Target, dihydrofolate reductase from Mycoplasmopsis: MILASTVSGLIGLKDNTLPWYIPKDLIFFSEQTKNSILIFGNNTFQNLPEKMFINKKNRKFYVLSIEKIRQNTNFIDKEFNSISELELFLTENNNKNKDIYLCGGKFIYETFFNHASELYLTTIKNNLDKNFKDEEKIILDIKKIKSFFKNKEKIIYEDFQIKIEKYSK

Starting minibinder: MRKFTPEEKKIAKEAMRRMKRSDDPYEVVEEMLDEYRGSPNYDNIFQVLFEVLDAFLERKRRQ

Here is the predicted structure of the unmutated complex.
Amino acid sequence: MILASTVSGLIGLKDNTLPWYIPKDLIFFSEQTKNSILIFGNNTFQNLPEKMFINKKNRKFYVLSIEKIRQNTNFIDKEFNSISELELFLTENNNKNKDIYLCGGKFIYETFFNHASELYLTTIKNNLDKNFKDEEKIILDIKKIKSFFKNKEKIIYEDFQIKIEKYSK
Amino acid sequence: MRKFTPEEKKIAKEAMRRMKRSDDPYEVVEEMLDEYRGSPNYDNIFQVLFEVLDAFLERKRRQ
Repeated sequence: MILASTVSGLIGLKDNTLPWYIPKDLIFFSEQTKNSILIFGNNTFQNLPEKMFINKKNRKFYVLSIEKIRQNTNFIDKEFNSISELELFLTENNNKNKDIYLCGGKFIYETFFNHASELYLTTIKNNLDKNFKDEEKIILDIKKIKSFFKNKEKIIYEDFQIKIEKYSK
Repeated sequence: MRKFTPEEKKIAKEAMRRMKRSDDPYEVVEEMLDEYRGSPNYDNIFQVLFEVLDAFLERKRRQ
């Protein structure tokens, strides 16, 4: 499982944008997920940077879509049409050495986090939450996620702007 | 900031050399991370490369 959030759990905005641009996090995500299966919800998949589709880096895009609203469908390697289908896939492929990443959004993280053995967490240190109304924000229950991944393995990177950490359950 | 090991110092020196010759120092970071993929100290290399990047960008800003 790989995600970026503020300290309070802000992971994006309701208009499908991010309230930040952090190249170091984008580089980390890109390098960490090479040669891997990436699992997205439809909204997150449809709003991926164009760079992700051009430079796929041997990644497989697996998308959960309950509704058939499709853009970039030629880049989808596998589609799940129900929670049960994705849950069965995760159960059958539950191998700690298998390169499968839950890549968001909120629904994917909150529904399936208990299938992951590891968490890569980028914490954005800036208090961006105060710049937006509550109805504009997408907030993840970051405390619940971190309580499941209770073993802090290491700090991969830290500066004044971000901290990237690895956790395990 | 921790001290770099001798291996990390070599990586940092190489990264600085490549960044000075590159139009895109972020691309240098991506290329070098790929070269060390699967290394047992990969996360330390991640730290080294971003610290070199910050130093390179700071020098360039002051010129």

The structures and binding effects here are model predictions, and experiments might show something different.

## Mutant 1

Q: With E30→Y, D43→H, F46→L and F50→L, is the binder predicted to hold the target more tightly than the starting design does?

A: No; predicted binding is weaker. In the starting binder, E30 rests on target I27, and D43 forms a salt bridge with target K154. On binder helix 3, F46 covers target F28, I156 and Y157, while F50 covers K24, I27 and Y157. The mutant has no reliable pose. Removing a charge pair and shrinking two rings could each cost binding, but their effects cannot be separated.

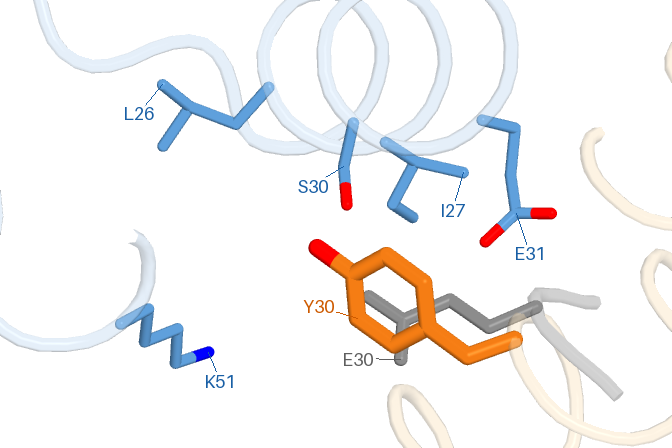
E30→Y near target I27, S30 and E31, with the old side chain gray, the new one orange and target residues blue. Only one of the repeated predictions is pictured each time, with dashes for its possible hydrogen bonds; the text counts only contacts that most of the models share.

## Mutant 2

Q: What would you expect from E31→D in the binder?

A: Expect roughly unchanged binding. Binder E31, on helix 2, has no steady contact with the target, and aspartate keeps its charge. The mutant's pose is uncertain, and the starting design remains the running best.

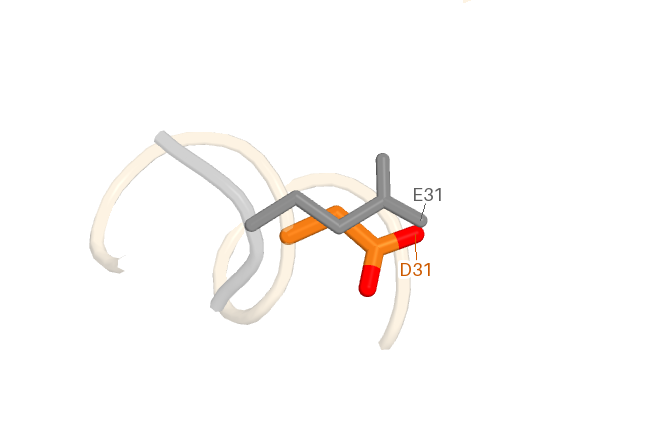
E31→D, with no target residue near enough to draw.

## Mutant 3

Q: How is the E30→F mutant predicted to bind compared with the running best?

A: It is predicted to bind more weakly. Binder E30 lies against target I27, which might seem a good partner for a hydrophobic ring. However, the mutant cannot be placed with confidence, so there are no new contacts to explain the decline.

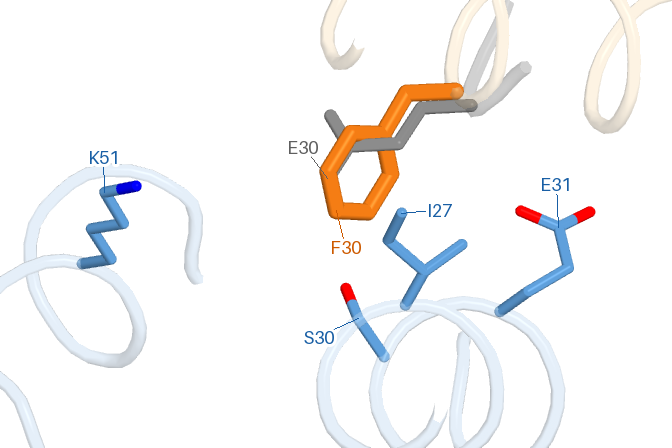
E30→F near target I27, S30, E31 and K51.

## Mutant 4

Q: True or false: Y26→D, Y42→F, F46→R and R61→A together would boost the binder's predicted affinity.

A: True, predicted affinity goes up, and this becomes the running best. On binder helix 2, D26 keeps the tyrosine's contact with target I27 but gives up P23. On helix 3, R46 only grazes target I156 and Y157, where F46 packed against both and F28. Binder position 42 remains marginal, and 61 makes no steady contact.

Elsewhere, binder D24 gains a salt bridge to target K51, and binder E30 a hydrogen bond to target S30. These polar links may outweigh the lost packing, though no single substitution can take the credit.

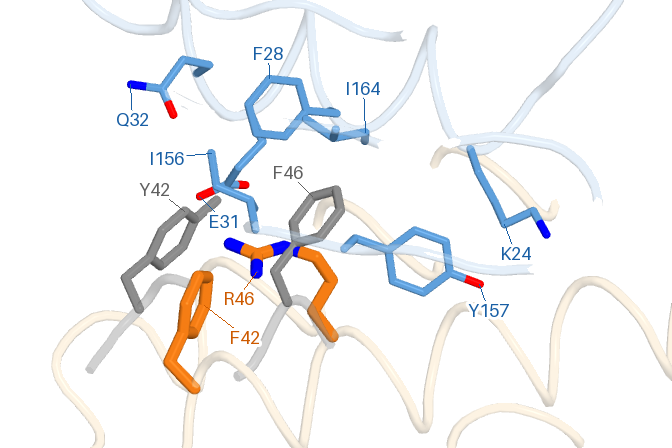
F46→R and Y42→F near target F28, E31, Q32, I156 and Y157.

## Mutant 5

Q: Is the mutant with K13→R, E30→F, D34→Q and Q47→H predicted to bind less well than the running best?

A: No, it is predicted to bind better, and all four are carried forward. Binder F30 trades the glutamate's hydrogen bond to target S30, salt bridge to K57 and contact with I27 for packing against S30, E31 and K57. Binder D34 paired with target K34 but sat near the like charge of target E31; neutral Q34 hydrogen-bonds to both. Binder H47 packs against target Y157, which Q47 only brushed, and binder L57 gains contact with target P23. Binder position 13 makes no steady contact.

E30→F alone hurt the starting design, so its value probably depends on the surrounding residues.

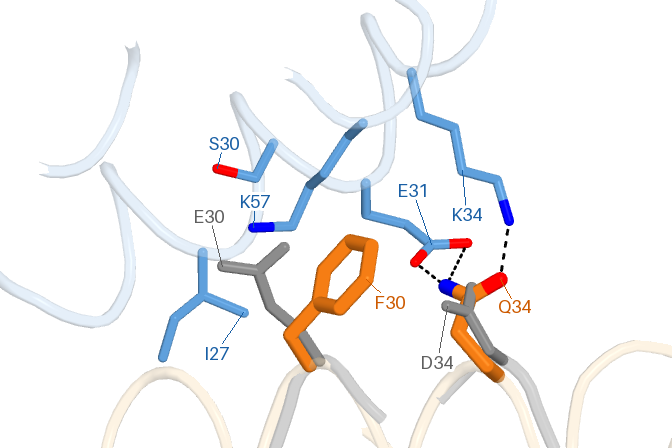
E30→F and D34→Q near target I27, S30, E31, K34 and K57.

## Mutant 6

Q: Does L33→S tighten predicted binding relative to the running best?

A: No; predicted binding is far weaker, and no dependable pose emerges. Binder L33 only lightly touches target I27 and E31, too little to account readily for the drop. Leucine may support helix 2 and its neighbors in a way that small, polar serine cannot.

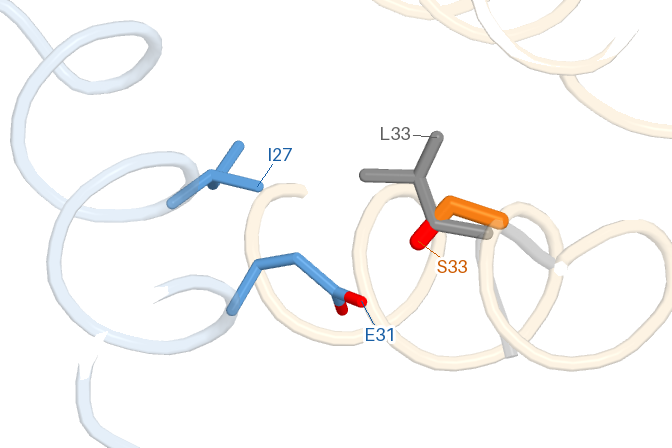
L33→S, overlaid on the earlier design's pose, near target I27 and E31.

## Mutant 7

Q: What would you expect if F4→R were applied to the binder?

A: Expect stronger binding, probably; R4 joins the running best. Neither side chain at this position, in the binder's opening loop, steadily touches the target, so contacts do not explain the gain.

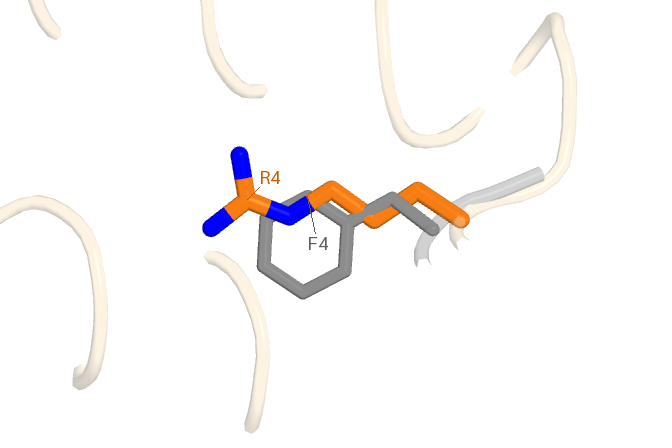
F4→R, with no target residue within drawing range.

## Mutant 8

Q: How does predicted binding with E7→R, D26→E, F30→L and R37→E compare with the running best?

A: It is weaker in the model. Binder E26 keeps the aspartate's contact with target I27 and salt bridge to K51, and also reaches Y21 and P23. However, binder L30 misses target K57, and binder E37 swaps a salt bridge with target E31 for one with K34. Binder Q34 loses its hold on target K34, and binder R46 its hydrogen bond to the backbone of target I156. Binder position 7 stays out of contact. The losses plausibly outweigh the gains.

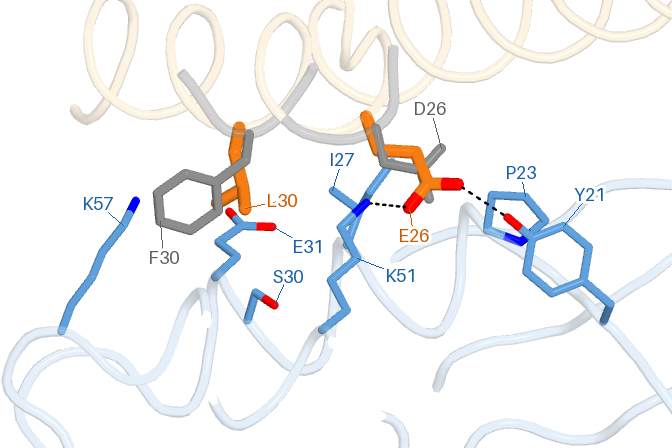
D26→E and F30→L near target Y21, P23, I27, S30, E31, K51 and K57.

## Mutant 9

Q: True or false: D43→E would raise the binder's predicted affinity.

A: False; predicted affinity goes down. Binder D43 has no steady target contact in the running best. The longer glutamate just reaches target I156, while binder R46 loses its hydrogen bond to that residue's backbone. The extra length may disturb this edge of the interface, though the evidence is thin.

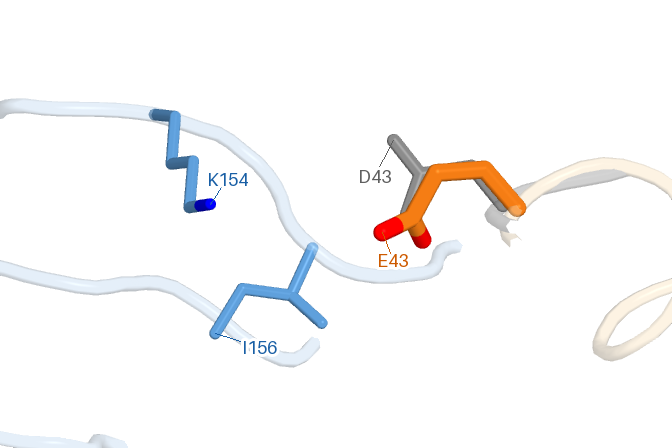
D43→E near target K154 and I156.

## Mutant 10

Q: Is the mutant with D26→I, E27→W and H47→M predicted to bind less well than the running best?

A: Yes, far less well in the model, which finds no reliable pose. Binder D26 and E27 form salt bridges with target K51 and K57, respectively, and hydrophobic replacements can make neither. Methionine also removes the binder ring lying against target Y157. The lost charge pairs are a likely cause, but are not tested separately.

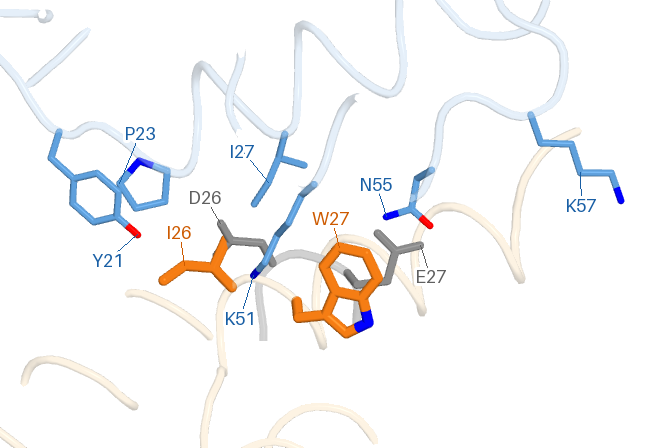
D26→I and E27→W near target I27, K51, N55 and K57.

## Mutant 11

Q: With E27→G, D43→E and D54→L, is the binder predicted to hold the target more tightly than the running best?

A: No; predicted binding is much weaker, and the pose is uncertain. The substitutions remove binder E27's salt bridge to target K57 and binder D54's to target K24. Leucine would relieve the like-charge pairing with target D159, but evidently nothing makes up for the losses. Glycine may also loosen helix 2, and D43→E was already unfavorable alone.

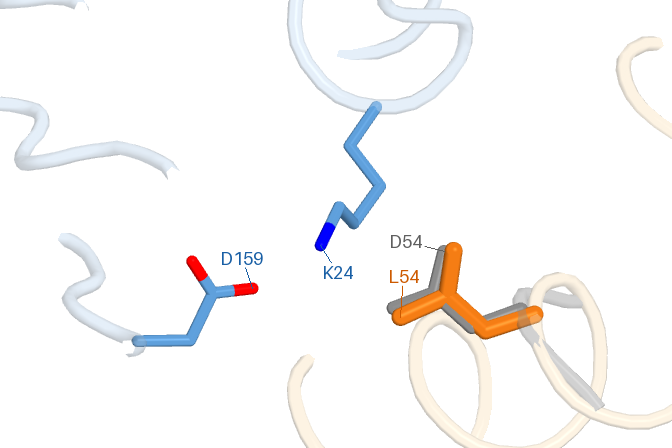
D54→L, superimposed on the earlier design's pose, near target K24 and D159.

## Mutant 12

Q: What would you expect from K10→R in the binder?

A: Expect about the same binding. The substitution keeps a positive charge on helix 1, and neither side chain steadily touches the target. The running best retains K10.

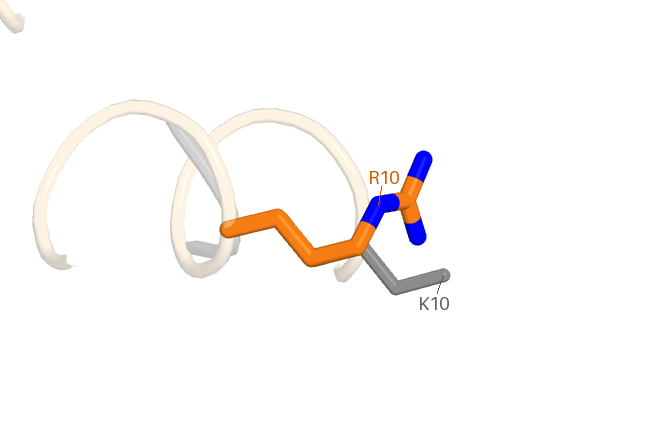
K10→R, with no target residue close enough to show.

## Mutant 13

Q: How is the F30→L mutant predicted to bind compared with the running best?

A: It is predicted to bind more weakly. Binder L30 keeps target S30 and E31 and picks up I27, but loses K57. Binder Q34 stops packing against target K34, and binder R46 loses its hydrogen bond to target I156, although binder D43 gains a salt bridge to target K154. In this setting, the larger ring seems better able to span the patch out to the lysine.

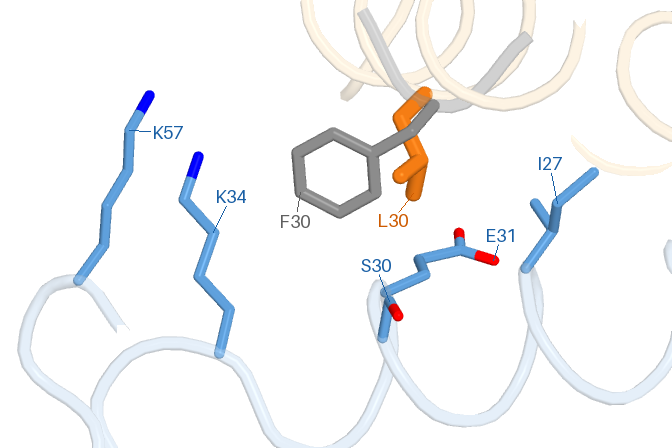
F30→L near target I27, S30, E31, K34 and K57.

## Mutant 14

Q: True or false: R37→E alone would boost the binder's predicted affinity.

A: False; predicted affinity falls sharply. Binder R37, in the loop after helix 2, pairs with target E31 but lies near positively charged target K34. Glutamate pairs with K34 instead. Meanwhile, binder Q34 loses its hydrogen bond and packing with that lysine, and binder F30 loses target K57. An acid here may draw K34 away from Q34 and unsettle the neighboring contacts.

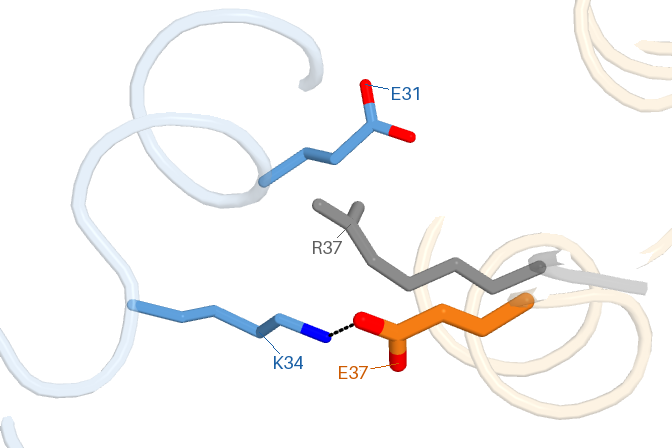
R37→E near target E31 and K34.

## Mutant 15

Q: Is the V52→G mutant predicted to bind less well than the running best?

A: No, it is predicted to bind better, and G52 is kept. This position on binder helix 3 makes no steady target contact before or after, and glycine usually destabilizes helices, so the gain is unexplained. Binder R46 again loses its hydrogen bond to target I156, which suggests that the bond is dispensable.

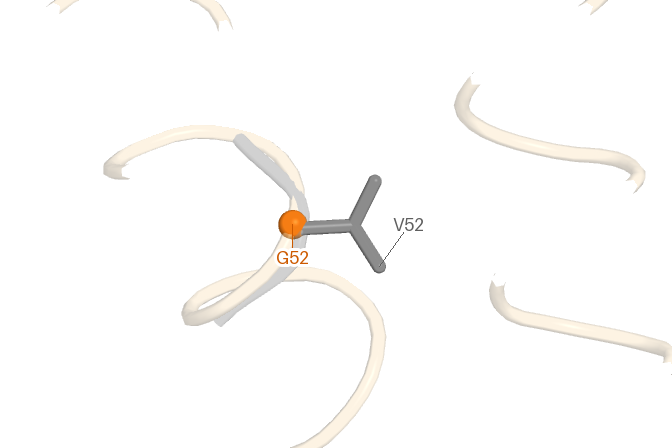
V52→G, with no target residue near enough to draw.

## Mutant 16

Q: Do Q34→R, D43→S, H47→N and D54→Y together tighten predicted binding?

A: No; predicted binding is far weaker, with no trustworthy pose. Arginine puts a positive charge where binder Q34 hydrogen-bonds to target K34, and tyrosine removes binder D54's salt bridge to target K24. Binder H47, which packs against target Y157 and hydrogen-bonds to the backbone of E158, loses its ring. Binder D43 only grazes target I156, so the other three are likelier causes.

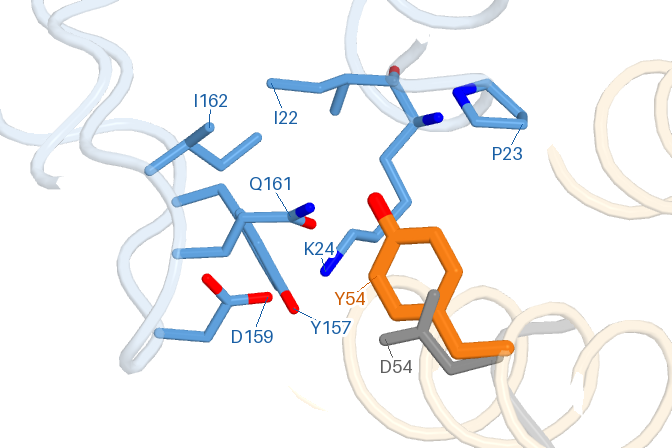
D54→Y, laid onto the earlier design's pose, near target P23, K24, Y157 and D159.

## Mutant 17

Q: What would you expect if M1→N, A15→L and R37→K were applied to the binder?

A: Expect stronger binding, probably; all three are kept. Binder positions 1 and 15 make no steady target contact before or after, and K37 gives up the arginine's salt bridge to target E31. These contacts do not explain the gain. They do suggest that the damage from R37→E came more from adding an acid than from losing that bridge.

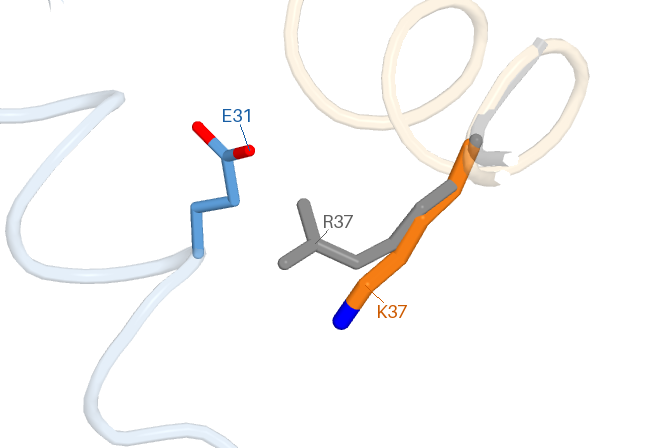
R37→K near target E31.

## What the target favors

Mutant 17 is the overall best, with a confidently modelled interface and far stronger predicted binding than the starting design.

Its sequence: NRKRTPEEKKIARELMRRMKRSDDPDEVVFEMLQEYKGSPNFDNIRHVLFEGLDAFLERKARQ

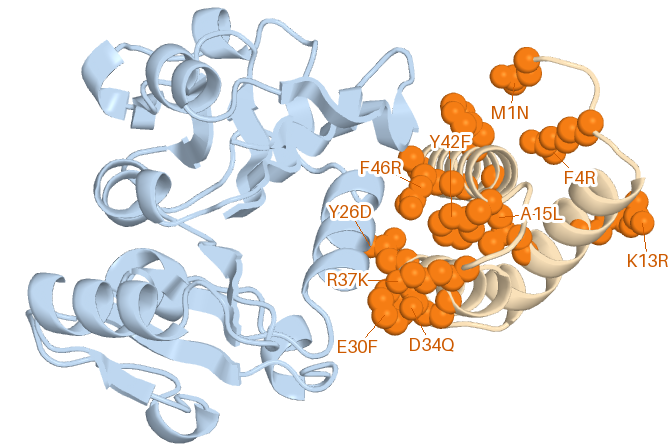
The final complex, with the target pale blue, the binder pale orange and side chains that differ from the start as orange spheres.

The predictions favor a hydrophobic center bordered by acids that meet the target's lysines. In the center, binder V29 and F50 cover target I27, and F50 also meets K24 and Y157. Binder R46 and H47 lie against target Y157, with R46 also pairing with target E31, while binder L57 rests on target P23. Binder position 33 prefers leucine to serine. Position 30 prefers phenylalanine to leucine once its surroundings suit it, lying across target S30, E31, K34 and K57.

Around the edge, binder D24 and D26 pair with target K51, binder E27 with target K57, binder D43 with target K154, and binder D54 with target K24. Neutral glutamine at binder position 34 hydrogen-bonds to target K34, and position 37 does well with a basic side chain.

The predictions argue against glutamate at binder position 37 or 43. They also disfavor stripping the acids from positions 26, 27 and 54, although that evidence comes only from combined substitutions. Positions outside the interface deserve testing too, since R4 and G52 each improve predicted binding without steadily touching the target.